Scientist: How does a small protein grip a surface where exposed strand backbone and greasy side chains lie among charged groups? The target is an acyl dehydratase from Bacillota, and the design is an 89-residue minibinder.

The target sequence is: MERSYLYLSEFNVGDVFTTLSRTVTETDVVLFAGLTGDNNPIHTDASYAKDLPFGSRIAHGMLGASIAIGLWGRMGLVDGSAIAALSTQWKFVGAIPLGDTIHATVEVKEINRSKSKPDRGTLNIEYTILNQDEKVCQIGSMVTMLKWEA

The starting binder is: GEEELRPGIAVYRKEYEGLRFLFVFVPRTKESTLRSVRELRAELKKEYAGADDLIIQVIRDKPEMRARIARRLSESIERTPLWLLRQRR

The two are predicted to dock like this:
Amino acid sequence: MERSYLYLSEFNVGDVFTTLSRTVTETDVVLFAGLTGDNNPIHTDASYAKDLPFGSRIAHGMLGASIAIGLWGRMGLVDGSAIAALSTQWKFVGAIPLGDTIHATVEVKEINRSKSKPDRGTLNIEYTILNQDEKVCQIGSMVTMLKWEA
Amino acid sequence: GEEELRPGIAVYRKEYEGLRFLFVFVPRTKESTLRSVRELRAELKKEYAGADDLIIQVIRDKPEMRARIARRLSESIERTPLWLLRQRR
Repeated sequence: MERSYLYLSEFNVGDVFTTLSRTVTETDVVLFAGLTGDNNPIHTDASYAKDLPFGSRIAHGMLGASIAIGLWGRMGLVDGSAIAALSTQWKFVGAIPLGDTIHATVEVKEINRSKSKPDRGTLNIEYTILNQDEKVCQIGSMVTMLKWEA
Repeated sequence: GEEELRPGIAVYRKEYEGLRFLFVFVPRTKESTLRSVRELRAELKKEYAGADDLIIQVIRDKPEMRARIARRLSESIERTPLWLLRQRR
């Protein structure tokens, strides 16, 4: 049986993976607000949000990022090779109103084998979150430590 | 199984609970930039409007990698609550 995940050595710079799409629902936002305590009315108060530039409630920026990271994770490509997340950063360039459907592209930007611990290294990926109209909502990056090979 | 959508472009089709998905695989050597992927996706969405989602990969052109990714995407669809799959705009 063939393993479903990749070691770091099996990625190539310039590879682009595309996740499944997922609709961002009111339920998602309510649960995220409850979990994190971020109850800002731009996410939670429909009447308040009508007067904002977006015209409606929007997802938390970090909820969008968390969903994209999860969609990447569900591809299973690092299930057995990931050791630890090391860093992430995000730019929130467009809103994700409730009901919008998003997906992510994940581009391999950099691969570095550790010199001091050559059984592992880092994978640098760039997320781009796009909505149903192919508009960019968020851009992010993540550096993850992975096993180099079996 | 795997089919050829266009010369050099492979596709896997998945039907689940009345929804249709296309997993499209483009060799990295042809379309290696994010802009190229987004442009292709937009083109295919217009061409294949009957599909409920189009998932485009630009990776090293190996049959075993395509099959692996297609299997994982199919499994992910089957493990997604149906009401969430049907919340699409």

Colleague: Every structure and effect on binding here is a computed prediction, with nothing measured. Each round makes substitutions in the binder and compares the variant with the parent sequence, the best design so far.

Scientist: Binder loop residue R28 lies against target G14, hydrogen-bonds to the V13 backbone and forms a salt bridge with D15. Is R28M expected to keep, gain or lose binding?

Colleague: It is likely to keep it. Methionine rests on target G14 and D15 without the polar bonds, so those seem dispensable. A tie like this leaves the parent sequence unchanged.

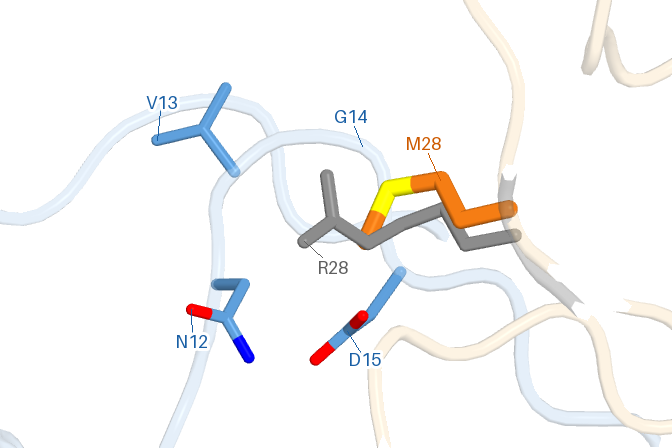
R28M is shown near target V13, G14 and D15, with the old side chain gray, the new one orange and target residues blue. Each close-up shows one of several predicted models, with close polar atoms joined by dashes; a bond that most other predictions lack is treated as absent in the text.

Scientist: R88, in the binder's third helix, only grazes target T23 and T101. What happens to binding with R88S?

Colleague: Predicted binding increases, and R88S enters the parent sequence. Serine settles against target S21, and binder R41 gains contacts with target T18 and S21, although some others drop away. A smaller residue may let this helix sit closer.

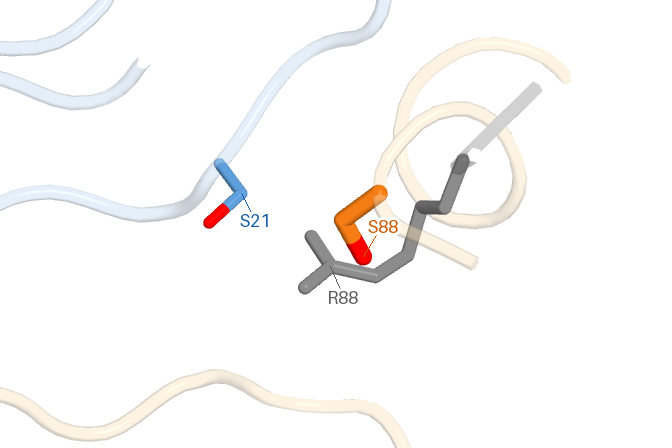
R88S is shown beside target S21, with the old binder overlaid on the new pose.

Scientist: E75, in the binder's second helix, hydrogen-bonds to target S4. How does E75D change affinity?

Colleague: It is predicted to lower it sharply. Aspartate holds no steady target contact, and binder R41 loses target T18 and S21. The charge is the same, so the shorter reach may be responsible.

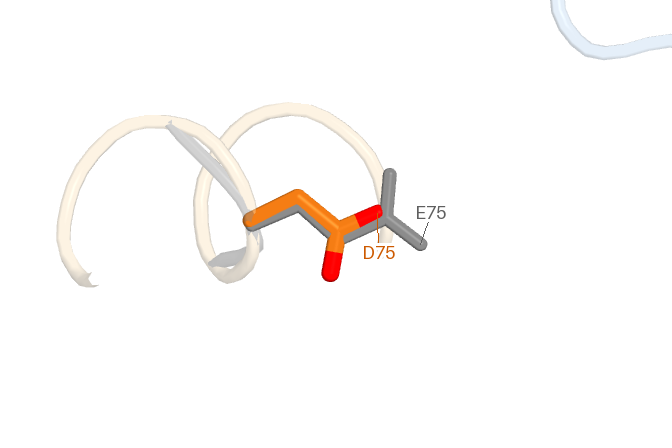
E75D is shown with the old binder overlaid on the new pose and no target residue near enough to draw.

Scientist: I56, on the binder's fourth strand, just brushes target T18. What is the expected effect of I56T?

Colleague: It is expected to have essentially none. Threonine only skims target V16 and F17, suggesting that neither side chain contributes much.

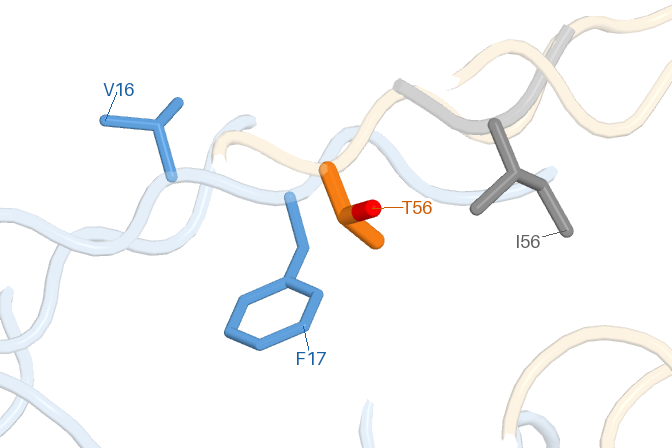
I56T is shown near target V16 and F17, with the old binder overlaid on the new pose.

Scientist: Binder loop residue T80 lightly touches target R74. How would you characterise the impact of T80K on the bound state?

Colleague: The modelled bound state is destabilised. Lysine hydrogen-bonds to the target S21 backbone, but binder R41 loses target T18 and S21, and binder F21 leaves target L20. A positive charge near target R74 may also be unfavourable.

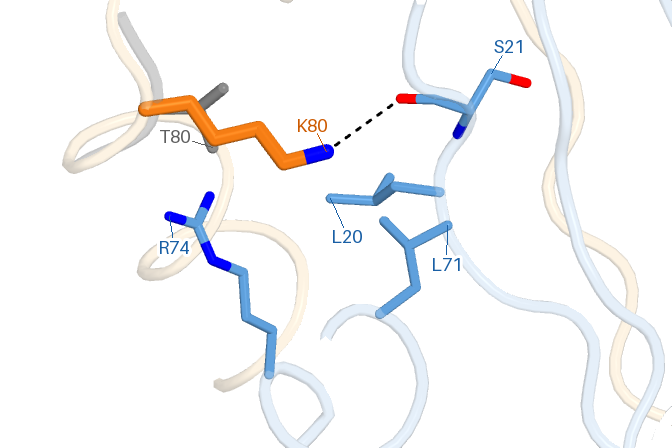
T80K is shown near target L20, S21 and R74, with the old binder overlaid on the new pose.

Scientist: D61, in the loop after the binder's fourth strand, has no lasting target contact. What happens to binding in the D61V variant?

Colleague: Predicted binding goes up greatly, and D61V joins R88S in the parent sequence. Valine nestles against target D15 and F17, while binder V58 gains a backbone hydrogen bond with target T18. Covering the aromatic ring and removing a negative charge near target D15 may both help the strands pair.

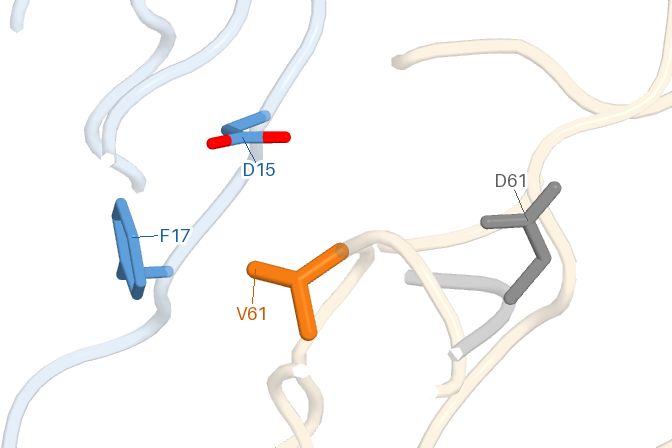
D61V is shown beside target D15 and F17, with the old binder overlaid on the new pose.

Scientist: L73, in the binder's second helix, leans on target M75. Should L73Y keep, gain or lose binding?

Colleague: It is predicted to keep it. Tyrosine retains target M75 and hydrogen-bonds to the T18 backbone, but binder V58 loses its backbone pairing there. The changes may cancel.

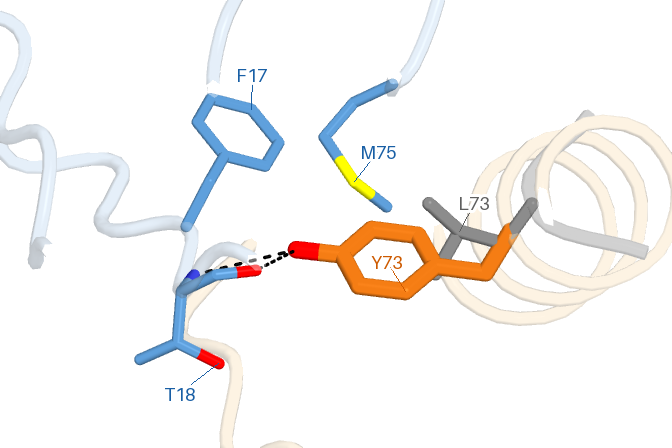
L73Y is shown with target F17, T18 and M75.

Scientist: Binder strand residue Q57 hydrogen-bonds to the target T18 backbone and touches L20. What happens with Q57F?

Colleague: Computed binding stays put. Phenylalanine keeps the contact with target L20, which binder L85 now also reaches. Nonpolar packing may offset the missing hydrogen bond.

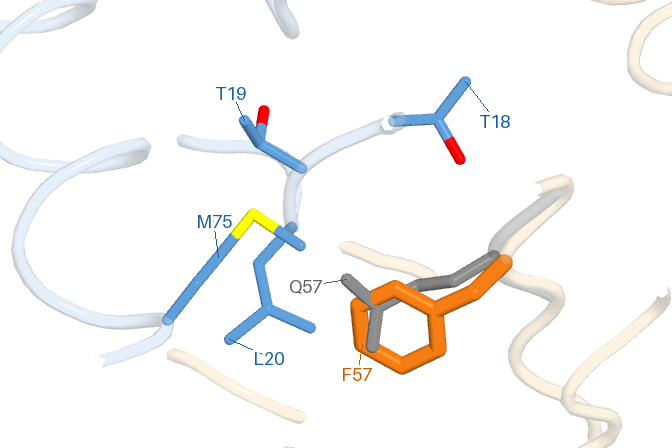
Q57F is shown with target T18, T19, L20 and M75.

Scientist: A42, in the binder's first helix, sits against target E134. How does A42S change affinity?

Colleague: It leaves predicted affinity about unchanged. Serine makes the same contact, and its hydroxyl appears to add nothing useful.

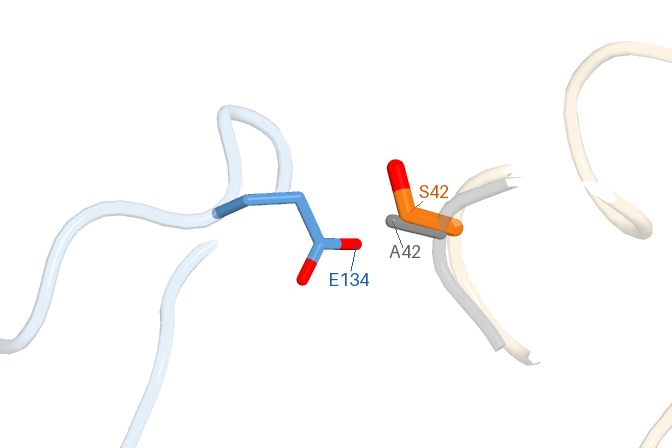
A42S is shown beside target E134.

Scientist: Binder strand residue V58 bonds to target T18 through its backbone. What effect is expected from V58S?

Colleague: No real effect is expected. Serine preserves the pairing and adds a side-chain hydrogen bond to target T18. The backbone probably matters most here, since a new polar bond must repay the cost of displacing water.

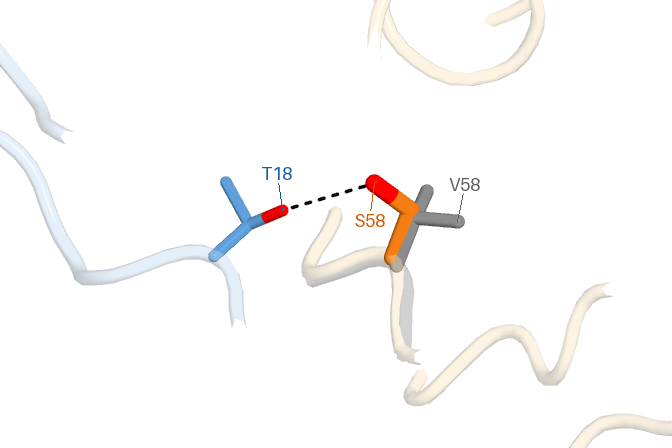
V58S is shown beside target T18.

Scientist: Binder I59 and V61 both cover target F17, with V61 also touching target D15. Binder S88 now meets target L20 and hydrogen-bonds to the S21 backbone. How does I59E+V61N+S88L affect the bound state?

Colleague: The modelled bound state is strongly destabilised. Binder E59 and N61 make no steady target contact, L88 touches target S21 without the hydrogen bond, and binder V58 loses its strand pairing. Polar replacements over target F17 are a plausible cause, but this round cannot apportion the blame.

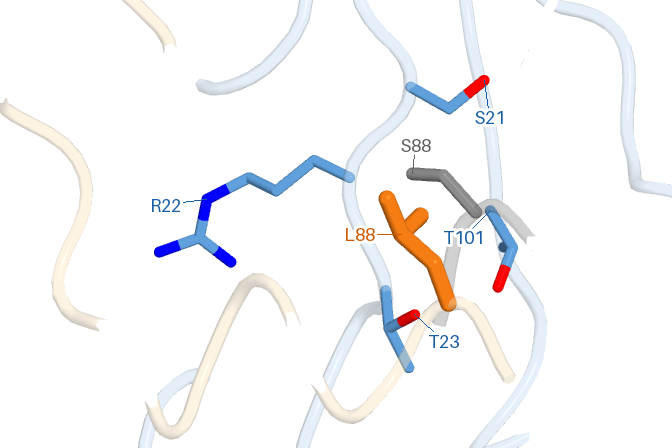
S88L is shown near target S21, R22, T23 and T101, with the old binder overlaid on the new pose.

Scientist: R72, in the binder's second helix, hydrogen-bonds to target S4 and the G76 backbone, touches L77 and forms a salt bridge with D79. What happens to binding in the R72P variant?

Colleague: It is predicted to stay put. Proline touches target S4 and L77 without the polar bonds, while binder I69 gains target F17. Proline usually strains a helix, and the contacts do not fully explain this tolerance.

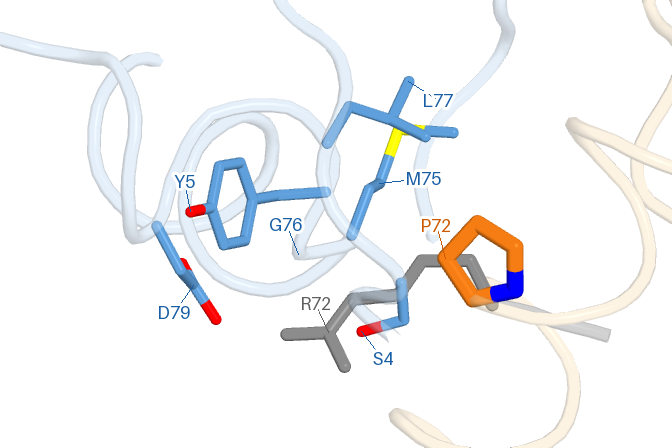
R72P is shown with target S4, G76, L77 and D79.

Scientist: Binder loop residue K62 touches and hydrogen-bonds to target N12. Would K62R keep, gain or lose binding?

Colleague: It is expected to keep it. Arginine makes the same contacts, so either long, positive side chain seems to serve.

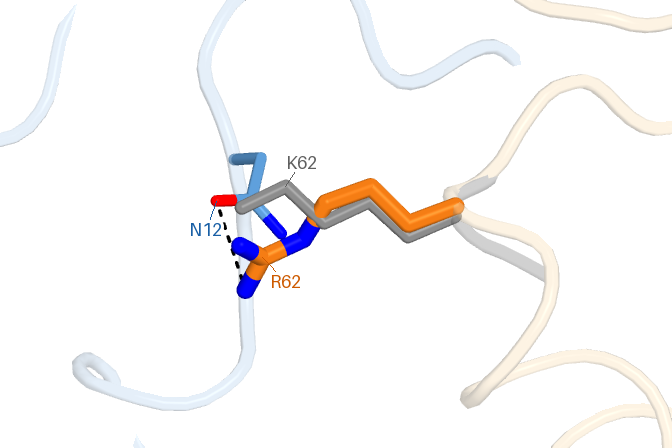
K62R is shown beside target N12.

Scientist: The parent sequence still has R72, reaching target S4, G76, L77 and D79. What happens with R72S?

Colleague: Predicted binding holds level. Serine hydrogen-bonds to the backbones of target S4 and M75. Together with the proline result, this suggests that the salt bridge to target D79 is optional.

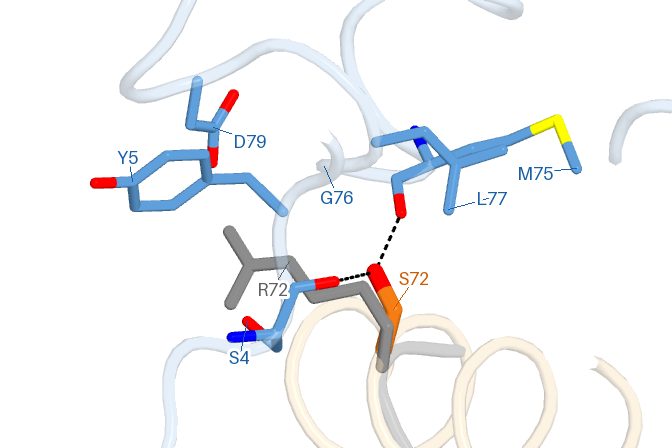
R72S is shown with target S4, M75 and D79.

Scientist: Binder strand residue R60 pairs backbones with target V16, rests against it and hydrogen-bonds to the G14 backbone. How does R60D change affinity?

Colleague: Computed affinity is about unchanged. Aspartate retains only the backbone pairing. Tolerance of a reversed charge suggests that this position works mainly through its backbone.

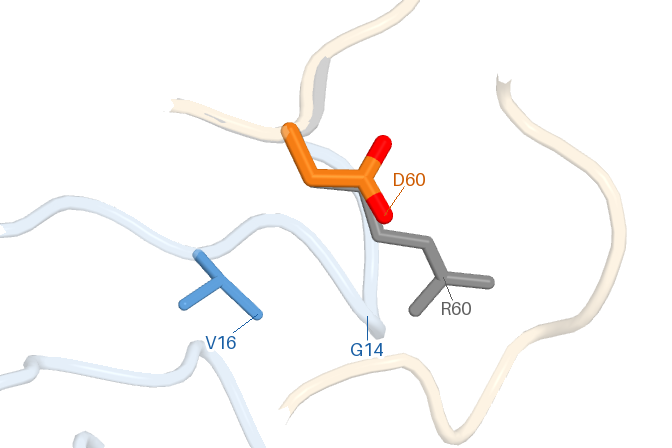
R60D is shown with target G14 and V16.

Scientist: Binder R38, in the first helix, lies on target T105 and L130. Binder R60 meets target G14 and V16, and binder R71, in the second helix, forms a salt bridge with target E2. What is the expected effect of R38S+R60N+R71H?

Colleague: Little or none is expected. Serine scarcely reaches target T105 and L130, asparagine keeps the pairing with target V16, and histidine has no stable partner. These arginines seem replaceable, though gains elsewhere, including a bond from binder R41 to target S21, may compensate.

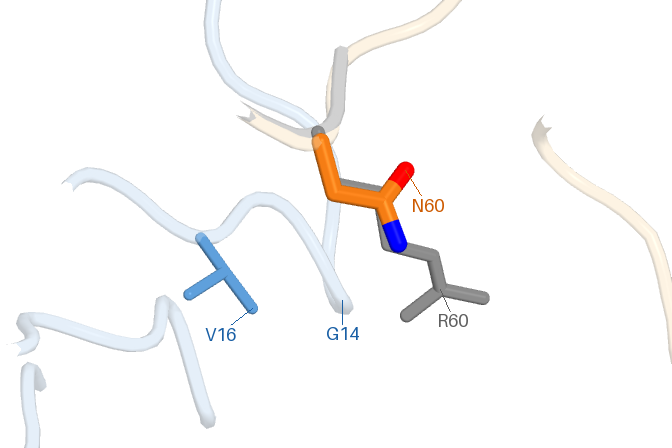
R60N is shown with target G14 and V16.

Scientist: In the binder's helices, V37 touches target V16, M65 touches target L6, and E75 hydrogen-bonds to target S4. What is the impact of V37W+M65R+E75L on the bound state?

Colleague: It is predicted to be severely destabilised. No reliable bound arrangement emerges, so there are no new contacts to read. Crowding by tryptophan, charge beside a leucine or loss of the glutamate's bond could each contribute.

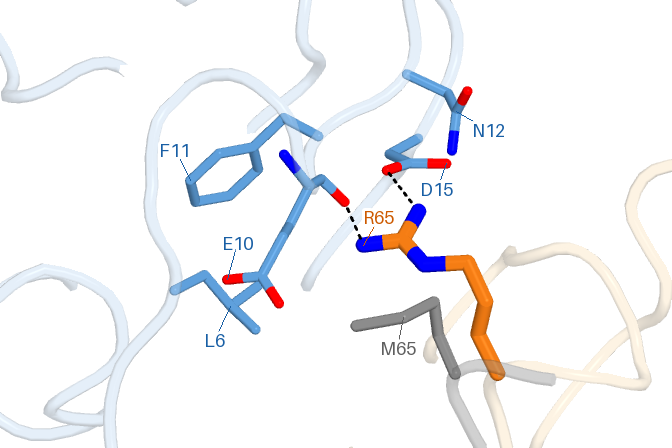
M65R is shown with target L6, E10, F11, N12 and D15.

Scientist: Binder L34 touches target V16 and E107, and binder A42 touches target E134. R68, in the binder's second helix, sits near target R3's like charge, touches L6, bonds to the Y5 backbone and forms a salt bridge with E10. What happens to binding in L34R+A42N+R68W?

Colleague: It is predicted to stay about the same. Tryptophan spreads across target M1, S4, Y5, L6 and L77 and bonds to the R3 backbone. Asparagine keeps target E134, but binder R34 disengages and binder R72 loses hydrogen bonds. The broader packing may merely balance those losses.

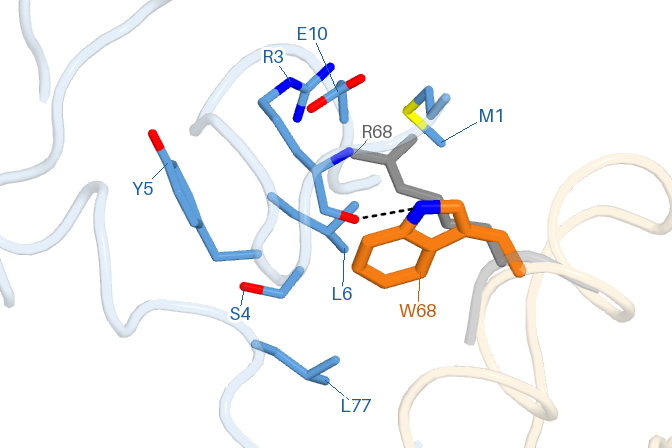
R68W is shown with target M1, R3, S4, Y5, L6 and L77.

Scientist: Binder R28 bonds to target V13, G14 and D15, binder R38 lies on target T105 and L130, and binder R60 meets target G14 and V16. Is R28F+R38I+R60H expected to keep, gain or lose binding?

Colleague: It is expected to gain binding, and becomes the parent sequence. Phenylalanine has no steady target contact, isoleucine covers target T105 and L130, and histidine keeps the backbone pairing. Binder L34 and I69 also pick up target T105 and F17, respectively. Isoleucine may suit that partly nonpolar patch, but no substitution can take the credit alone.

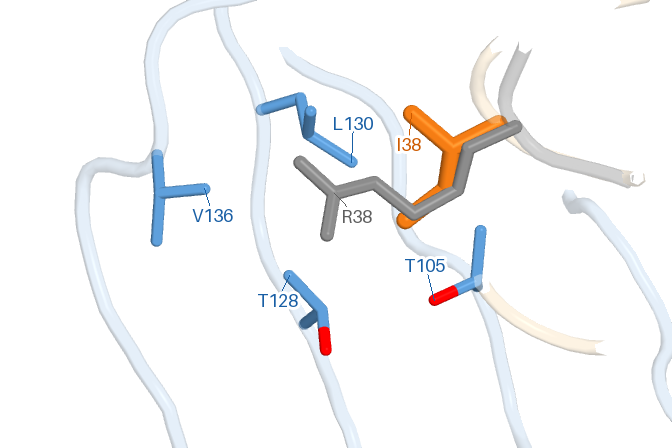
R38I is shown with target T105, T128, L130 and V136.

Scientist: Which design comes out best overall?

Colleague: The one carrying R28F+R38I+R60H+D61V+R88S, whose predicted binding is far better than the starting binder's and whose interface is modelled with confidence.

Its sequence is: GEEELRPGIAVYRKEYEGLRFLFVFVPFTKESTLRSVIELRAELKKEYAGADDLIIQVIHVKPEMRARIARRLSESIERTPLWLLRQSR

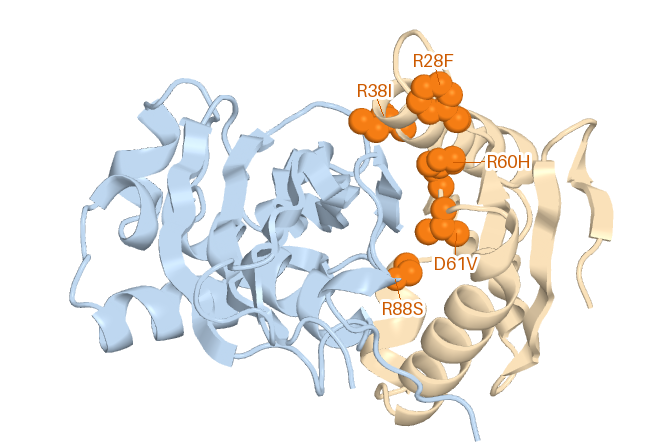
The whole final complex is shown with the target pale blue, the binder pale orange and side chains that differ from the start as orange spheres.

Scientist: What does this target want from a binder?

Colleague: The predictions favour a strand that pairs with target V16 and T18 through the backbones of binder positions 60 and 58, where the side chains can vary. Beside it they favour nonpolar cover for target F17, supplied by binder I59, V61 and I69. Valine at 61 has the clearest support, and a small serine at 88, near target S21, also helps on its own.

The helices extend that surface, with binder V37 on target V16, I38 on target T105 and L130, and M65 on target L6, though their separate contributions are unresolved. Glutamate is strongly favoured over aspartate at binder position 75, even though its bond to target S4 is not among the final contacts. The salt bridges from binder positions 28 and 72 appear optional, and an extra hydrogen bond need not help.

The predictions argue against shortening binder E75, placing lysine at 80 or returning aspartate to 61. Less certainly, because the evidence comes from combined substitutions, they also discourage polar side chains over target F17, great bulk at binder position 37 and charge at 65.